# Fitting a minibinder to a ferredoxin-like surface

A leucine on a loop, lying next in sequence to a glycine and a pair of serines, marked the middle of this binding site. It belonged to the target, a (2Fe-2S) ferredoxin domain-containing protein from Spirochaetales incertae sedis.

Target sequence: MVNVSVCLGSSCHVRGAKDIVAMLQKAIADNGLENDVELSGSICLGKCSSGGVNMKVNDEIVTGITRESFPQFFTEKILRQAKQ

Starting design, a 93-residue minibinder: GPNGILTPEEEREGLRILYEALGLDPSKATLENAARHAEEYYERFKKVVEKVEDEEKRRILEEYLFVFPVARELGFSSRALAKILVQAALVLQ

The two are predicted to dock like this:
């Protein structure tokens, strides 16, 4: 199980957290990972810099995710772990 | 941690605090039960937050109250919605 928490607090909301969640949900479905990835929401405590959407993947904090960086992020941090 | 992924210990403690804050029986505090009642508990938790006197805690709690309906609109599971309340409850103490 890969646990993914997306910051949905008011600051990340304006930086496009909805778009990133939509991309996550589509990528999870496209790769058949509905039973391998658990998606949740949270707030950022003190790490709201860098102009993107912040997340936590298991124990790793991932900051500054955008539409442009999303495909590489998903492949490297989520898909690779979920296929193990 | 309070950054969105709960350890088993944090989940247990947050559930206990949530149930106590809502006047519910803590012995029934499971994530499955909280997920079943997530919307009801959210509405009642808003009234708990109104009574919080610590300004920093109240600001943090209000962010969680913002997150819950956003996650619901995005189609997060009832389990994920309940976890938002569990995270918020840990802020109470």
């Amino acid at each position: 199980m890969v646990n993914v928490s997306v910051c949905l607090g008011s600051s990340c909301h304006v930086r496009g957290a909805k778009d990133i969640v939509a991309m996550l949900q589509k990528a999870i479905a496209d790769n058949g990972l509905e039973n391998d990835v658990e998606l949740s929401g949270s707030i950022c405590l003190g790490k709201c810099s860098s102009g993107g959407v912040n997340m936590k993947v298991n124990d790793e904090i991932v900051t500054g995710i955008t539409r442009e960086s999303f495909p590489q992020f998903f492949t490297e941090k989520i898909l690779r772990q979920a296929k193990q | 941690g309070p950054n969105g992924i709960l350890t088993p210990e944090e989940e247990r403690e947050g559930l206990r605090i949530l149930y106590e804050a809502l006047g519910l029986d803590p012995s029934k505090a499971t994530l499955e039960n909280a997920a079943r009642h997530a919307e009801e508990y959210y509405e009642r938790f808003k009234k708990v937050v109104e009574k919080v006197e610590d300004e920093e805690k109240r600001r943090i709690l209000e962010e969680y109250l913002f997150v819950f309906p956003v996650a619901r609109e995005l189609g997060f599971s009832s389990r994920a919605l309940a976890k938002i309340l569990v995270q918020a409850a840990l802020v109470l103490q």

All interfaces were modelled, and every effect on binding was a prediction drawn from those models, with nothing measured.

Binder helix 3 and the loop after it lay over that leucine, target L8. Helix 4 faced the target strand from E38 to S42, and the binder's N-terminal loop reached toward target L45 and K56. Each step mutated the running best and was compared with it.

## Helix 3 and its neighbors

Step 1 combined E63N and F76Y, and the design was predicted to bind far worse. On helix 3, E63 had hydrogen-bonded to the backbone and side chain of target S10, whereas the shorter asparagine only rested against target I43. Y76 kept the phenylalanine's contacts with target L8, V21, L39 and S40 and added a hydrogen bond to the S40 backbone. Either the lost bonds or a hydroxyl in a largely nonpolar pocket could have been responsible.

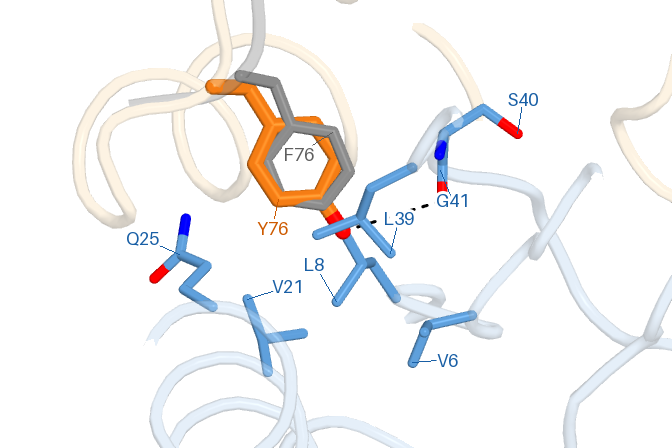
F76Y among target L8, V21, L39 and S40, with the old side chain gray, the new one orange and target residues blue. Dashes in these pictures mark polar contacts in a single prediction; the text goes by what most predictions agree on, which may be fewer bonds.

Step 2 made N3S in the N-terminal loop, which was predicted to bind better. The asparagine had leaned on target L45, while the serine only grazed target S42 and I43, and binder V67 picked up S42. These contacts explained little, though a smaller side chain may have let the loop settle. S3 was carried forward.

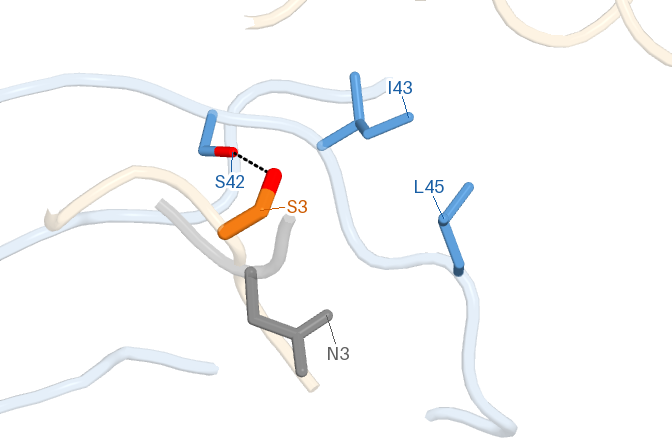
N3S beside target S42, I43 and L45.

Step 3 paired A71L with R79Y, and predicted binding worsened. On helix 3, leucine turned a glancing contact with target L8 into real packing. On helix 4, tyrosine gave up the arginine's salt bridge to target E38 and found no steady partner. The lost charge pair was a plausible cost, although crowding by L71 could not be excluded.

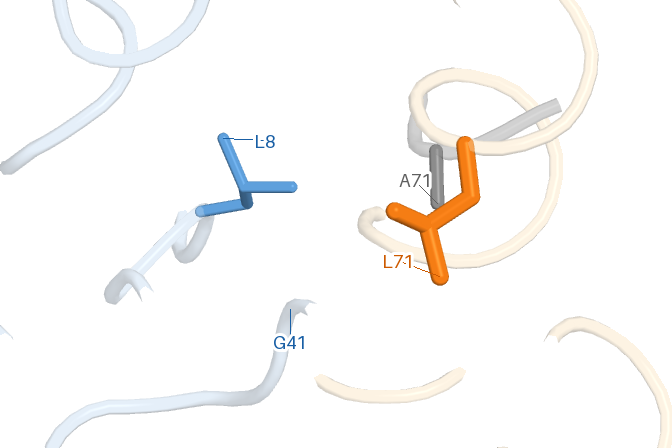
A71L near target L8 and G41.

In step 4, V67L was predicted to bind worse. The valine had touched target L8 and S42, and leucine reached I43 as well. Meanwhile binder Q87 lost its hydrogen bonds to target G41 and S42, suggesting that extra bulk on helix 3 disturbed the seating of helix 4.

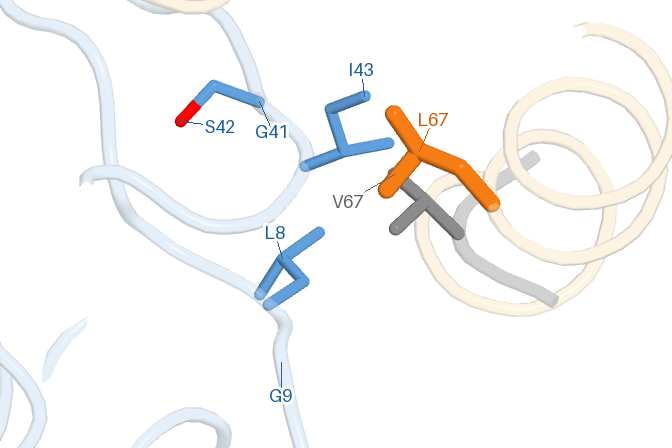
V67L among target L8, G9, S42 and I43.

Step 5 tried E63T alone and gave worse predicted binding. Threonine still touched target I43 but made no hydrogen bond to S10. A glutamate can accept bonds from a serine hydroxyl and a backbone amide together, and threonine presumably lacked the reach.

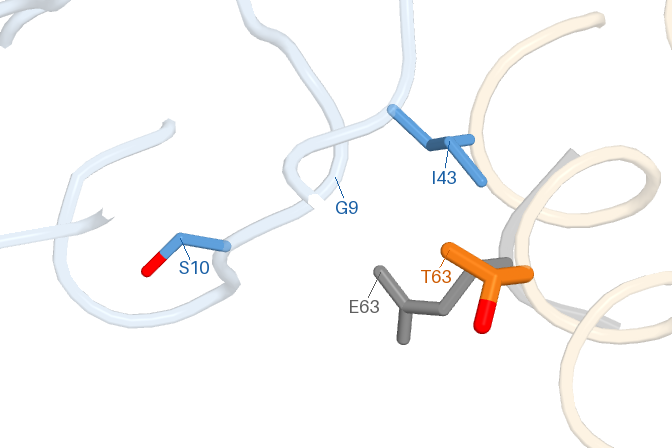
E63T facing target G9, S10 and I43.

With Y64A, step 6 produced a design predicted to bind worse. Alanine remained against target I43, but neighboring E63 lost its contact there. The tyrosine ring had probably covered that nonpolar side chain more fully than a methyl group could.

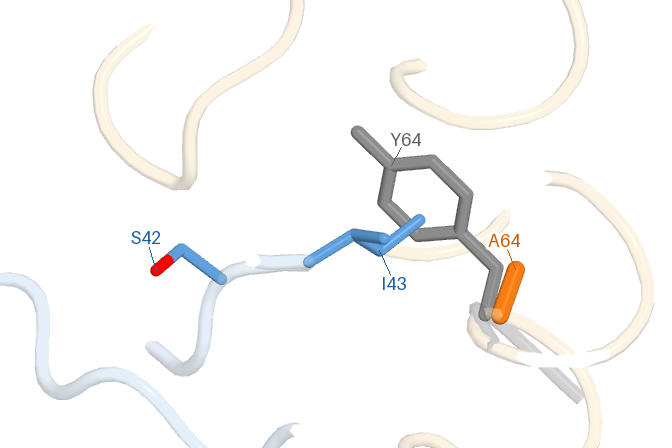
Y64A next to target S42 and I43.

## The loop after helix 3, and helix 4

Step 7 introduced F76K, which was predicted to bind far worse. Phenylalanine had nestled among target L8, V21, L39 and S40, whereas the lysine variant could not be placed on the target with confidence. Burying a charge in those mostly nonpolar surroundings would be costly, making that the likely cause.

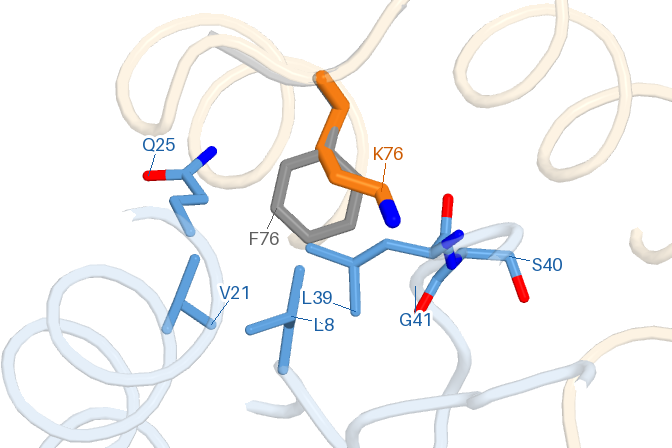
F76K, laid onto the earlier design's pose, among target L8, V21, L39 and S40.

Step 8 put A80W into helix 4, and predicted binding became far worse. Alanine had just brushed target L39 and S40. Tryptophan pressed on S40, while binder I5 lost its contacts with target N3, S5 and K56. The large ring may have wedged the partners apart.

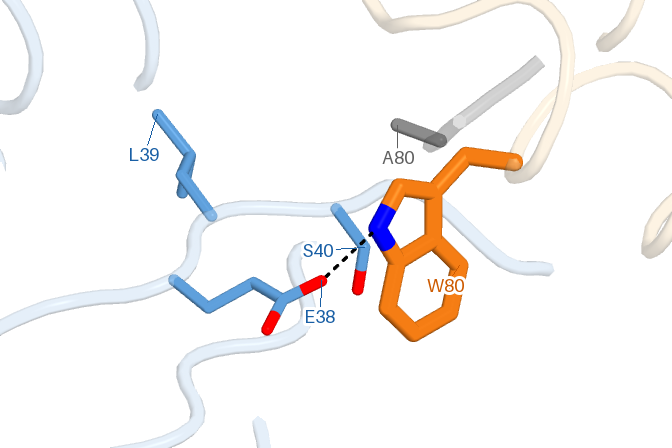
A80W opposite target E38, L39 and S40.

## The N-terminal loop and the flanks of the site

Step 9 brought I5N and L74Q together, and the result was predicted to bind better. I5 had packed against target N3, S5, K56 and N58, whereas asparagine hydrogen-bonded to the backbone of N3, K56 and N58. At the end of helix 3, Q74 gave up the leucine's contact with target L8, stayed against K18 and V21, and bonded to the K18 backbone. The binder's tip also engaged, with G1 bonding to target L45 and P2 meeting N54 and M55.

Amide side chains suit exposed backbone because they can both donate and accept hydrogen bonds. Neither mutation could be credited alone, and both entered the running best.

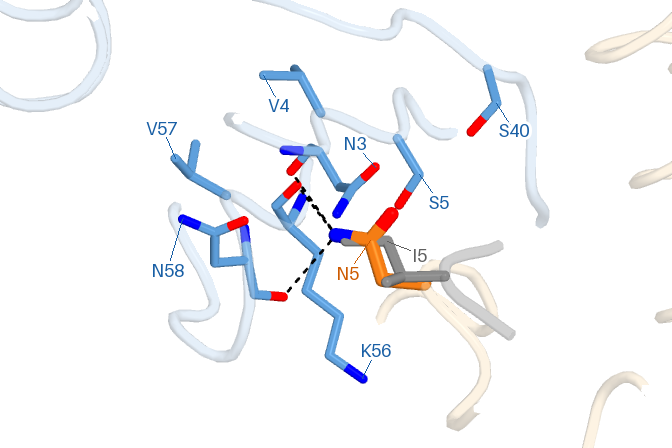
I5N beside target N3, S5, K56 and N58.

In step 10, Q87E left predicted binding about the same. The helix 4 glutamine had bonded to the backbone of target G41, and glutamate bonded to S42 instead. One polar contact apparently made up for the other, and Q87 stayed.

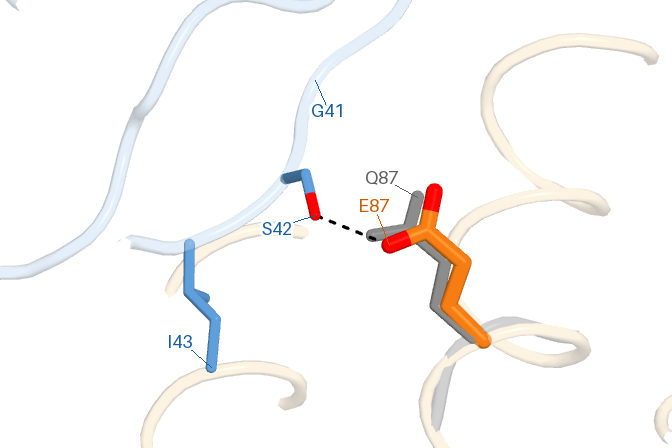
Q87E near target G41, S42 and I43.

Step 11 made I84F, also on helix 4, and was predicted to bind far worse. Isoleucine had sat on target G41, while phenylalanine spread across S42 and I43 too. Binder G1 and P2 lost their hold on target L45, N54 and M55, so the ring probably gained its contacts by displacing the N-terminal loop.

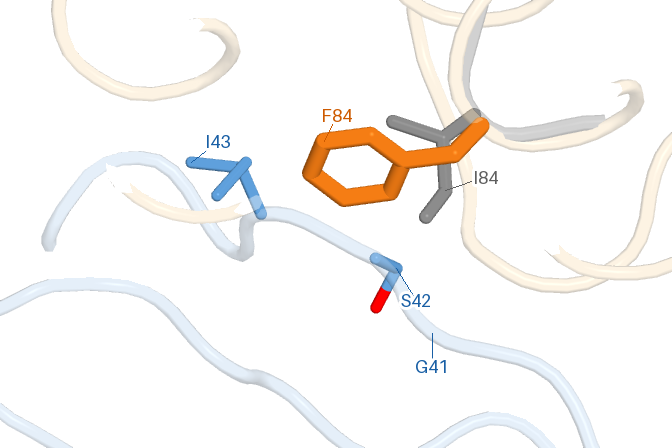
I84F over target G41, S42 and I43.

G1P, in step 12, was predicted to bind about as well as the running best, which kept its glycine. Both residues made the same backbone-to-backbone hydrogen bond with target L45, a contact that needed no particular side chain.

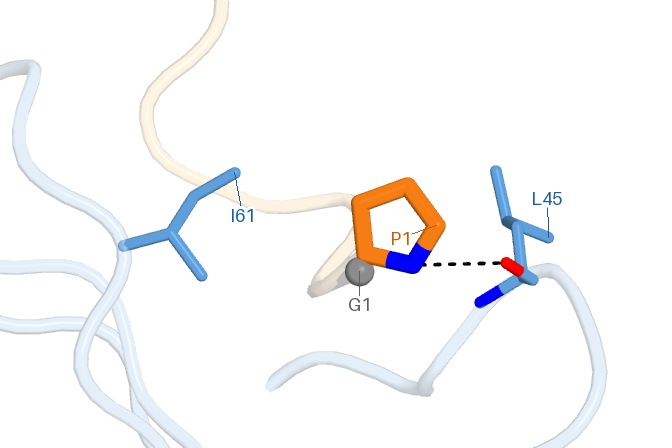
G1P by target L45 and I61.

Step 13 joined P2S and N5K, giving a design predicted to bind worse. Proline had lain against target N54, M55 and I61, but serine made no lasting contact. Lysine touched target N3 without the asparagine's hydrogen bonds. Binder G1 and S3 also lost their backbone bonds to target L45 and I43. The loop seemed to have loosened, though the effects of the mutations could not be separated.

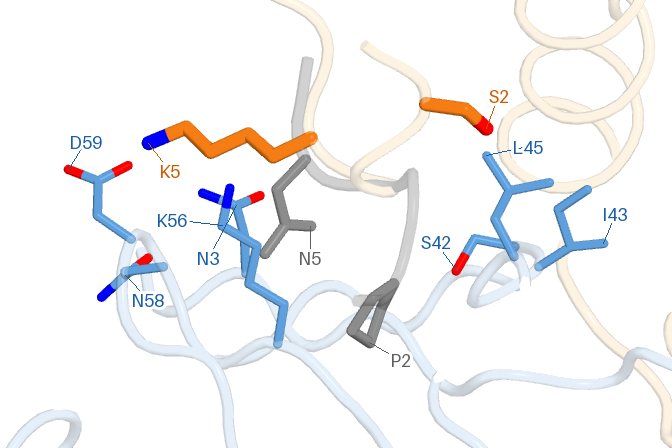
N5K and P2S with target N3, I43, L45, K56 and N58.

Step 14 tested G1E, with little change in predicted binding. Glutamate preserved the backbone bond to target L45 and added a contact with I61, evidently of little value. Glycine again remained.

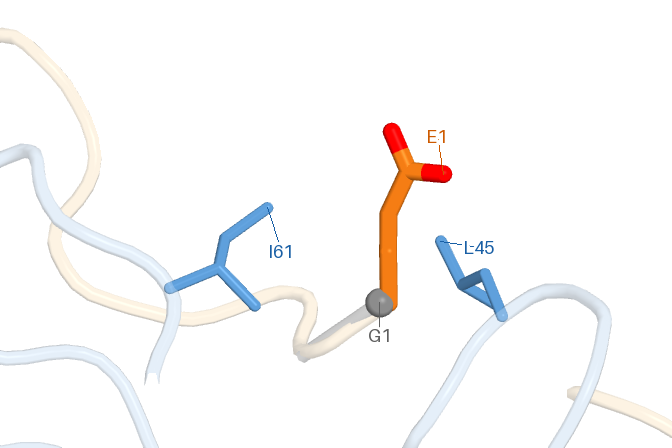
G1E by target L45 and I61.

## Along helix 3 and into the following loop

Step 15 combined E63L and Q74M, and the variant was predicted to bind worse. Leucine touched target I43 but could not hydrogen-bond to S10. Methionine reached target L8 but lacked the glutamine's bond to the K18 backbone. Both mutations traded polar bonding for nonpolar surface, and step 5 suggested that losing E63 could have been enough.

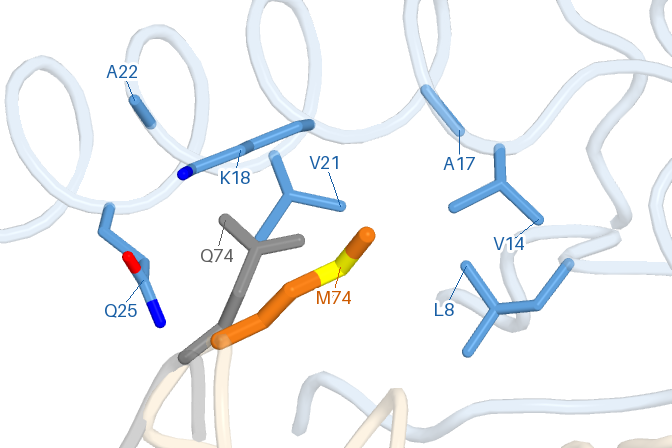
Q74M among target L8, K18, V21 and Q25.

Step 16 changed position 74 alone, to give Q74I, and predicted binding was worse. Isoleucine packed against target L8, K18 and V21, but the bond to the K18 backbone disappeared, as did the bond from the binder's backbone to target Q25. A new salt bridge between binder E73 and target K18 apparently did not compensate.

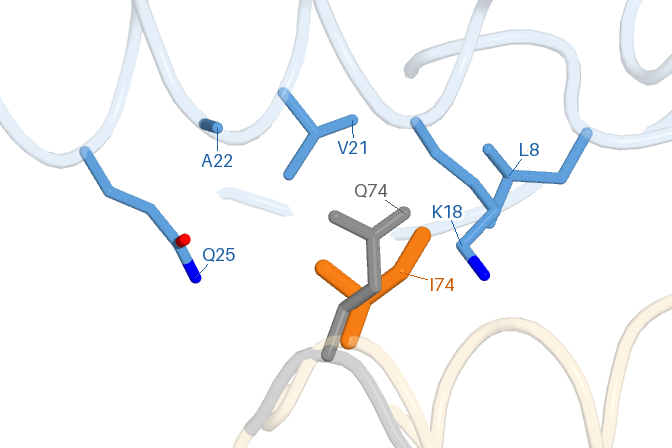
Q74I among target L8, K18, V21 and Q25.

In step 17, V67A was predicted to bind better. Alanine still touched target L8, as valine had. Binder V70 shifted from target L8 to H13, and binder N5 gained a hydrogen bond to target S5. Taken with the leucine of step 4, this suggested a tight spot where less bulk let the binder sit more comfortably. A67 joined the running best.

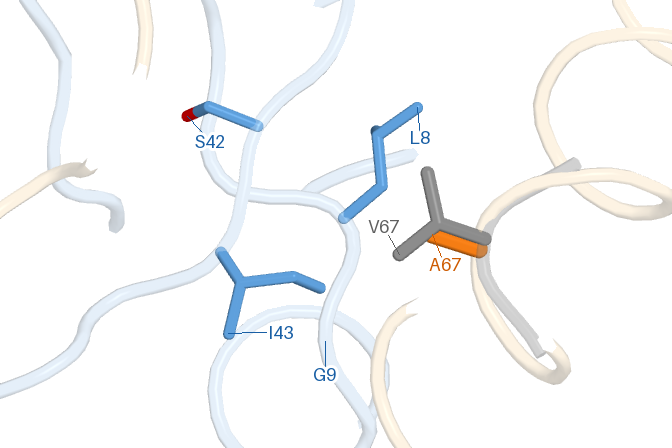
V67A among target L8, G9, S42 and I43.

Step 18 tried Q74F, which was predicted to bind worse. The ring touched target L8, A17, K18 and V21 and kept the backbone bond to Q25, but binder F76 lost contact with L8. Like methionine and isoleucine, phenylalanine could not bond to the K18 backbone, which pointed to that bond as the glutamine's advantage.

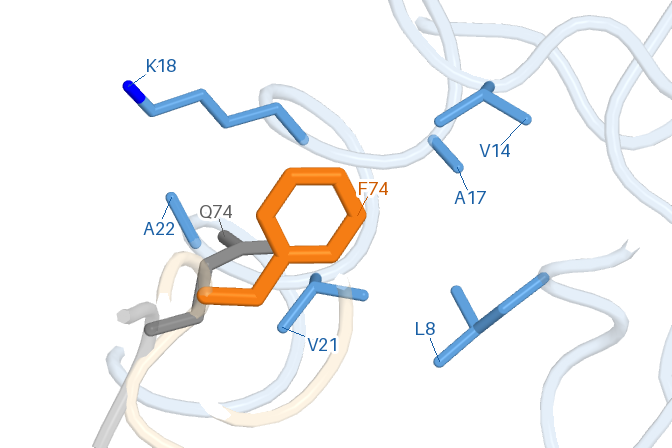
Q74F among target L8, A17, K18 and V21.

Step 19 made F76W, and the design was predicted to bind far worse. Tryptophan kept the phenylalanine's partners and extended to target G41. However, binder G1, P2 and S3 lost contacts with target L45, M55 and I43, respectively. The larger ring probably overfilled the pocket and shifted the binder.

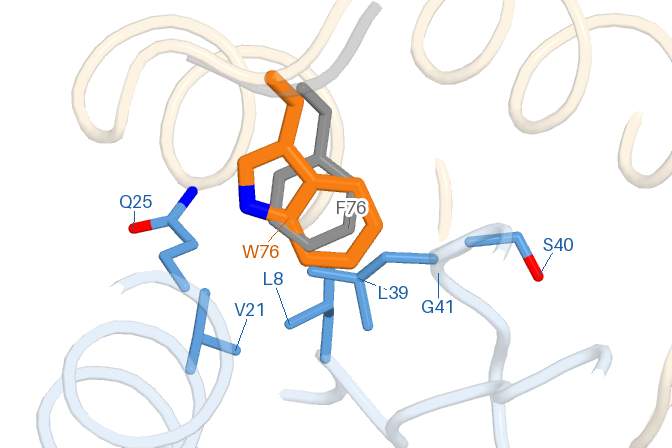
F76W among target L8, V21, L39, S40 and G41.

## The whole interface

The best design overall came from step 17 and carried N3S, I5N, V67A and L74Q. It was predicted to bind far better than the starting design, and its interface was modelled with confidence.

Final design: GPSGNLTPEEEREGLRILYEALGLDPSKATLENAARHAEEYYERFKKVVEKVEDEEKRRILEEYLFAFPVAREQGFSSRALAKILVQAALVLQ

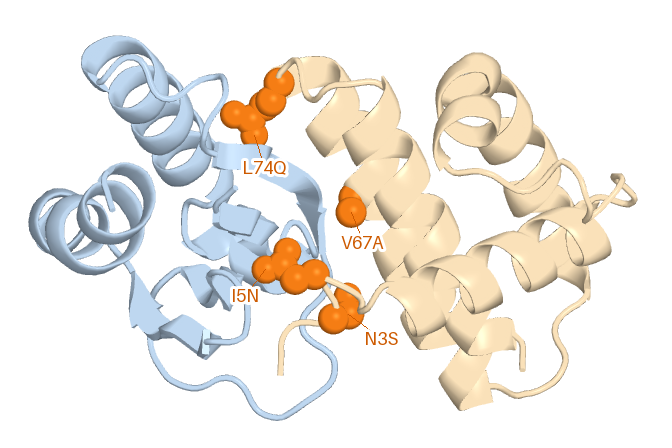
The final complex, with the target pale blue, the binder pale orange and the side chains that differ from the start as orange spheres.

At the center, the predictions favored phenylalanine at binder position 76, against target L8, V21 and L39, with neither a charge nor a larger ring in its place. Along helix 3 they favored E63 bonding to target S10, Y64 covering target I43, a small alanine at 67, and Q74 bonding to the backbone of target K18.

In the N-terminal loop they favored serine at 3 and tolerated varied side chains at 1. P2 and N5, which met target M55 and the backbone near K56, also appeared worth keeping, as did the R79 salt bridge to target E38, though these were only changed alongside other mutations. Position 87 accepted glutamine or glutamate.

The features to avoid were added bulk at 67, 76, 80 and 84, and nonpolar replacements for the hydrogen-bonding residues at 63 and 74. Predicted binding was best with a snug nonpolar center, bordered by polar side chains able to reach the target's backbone.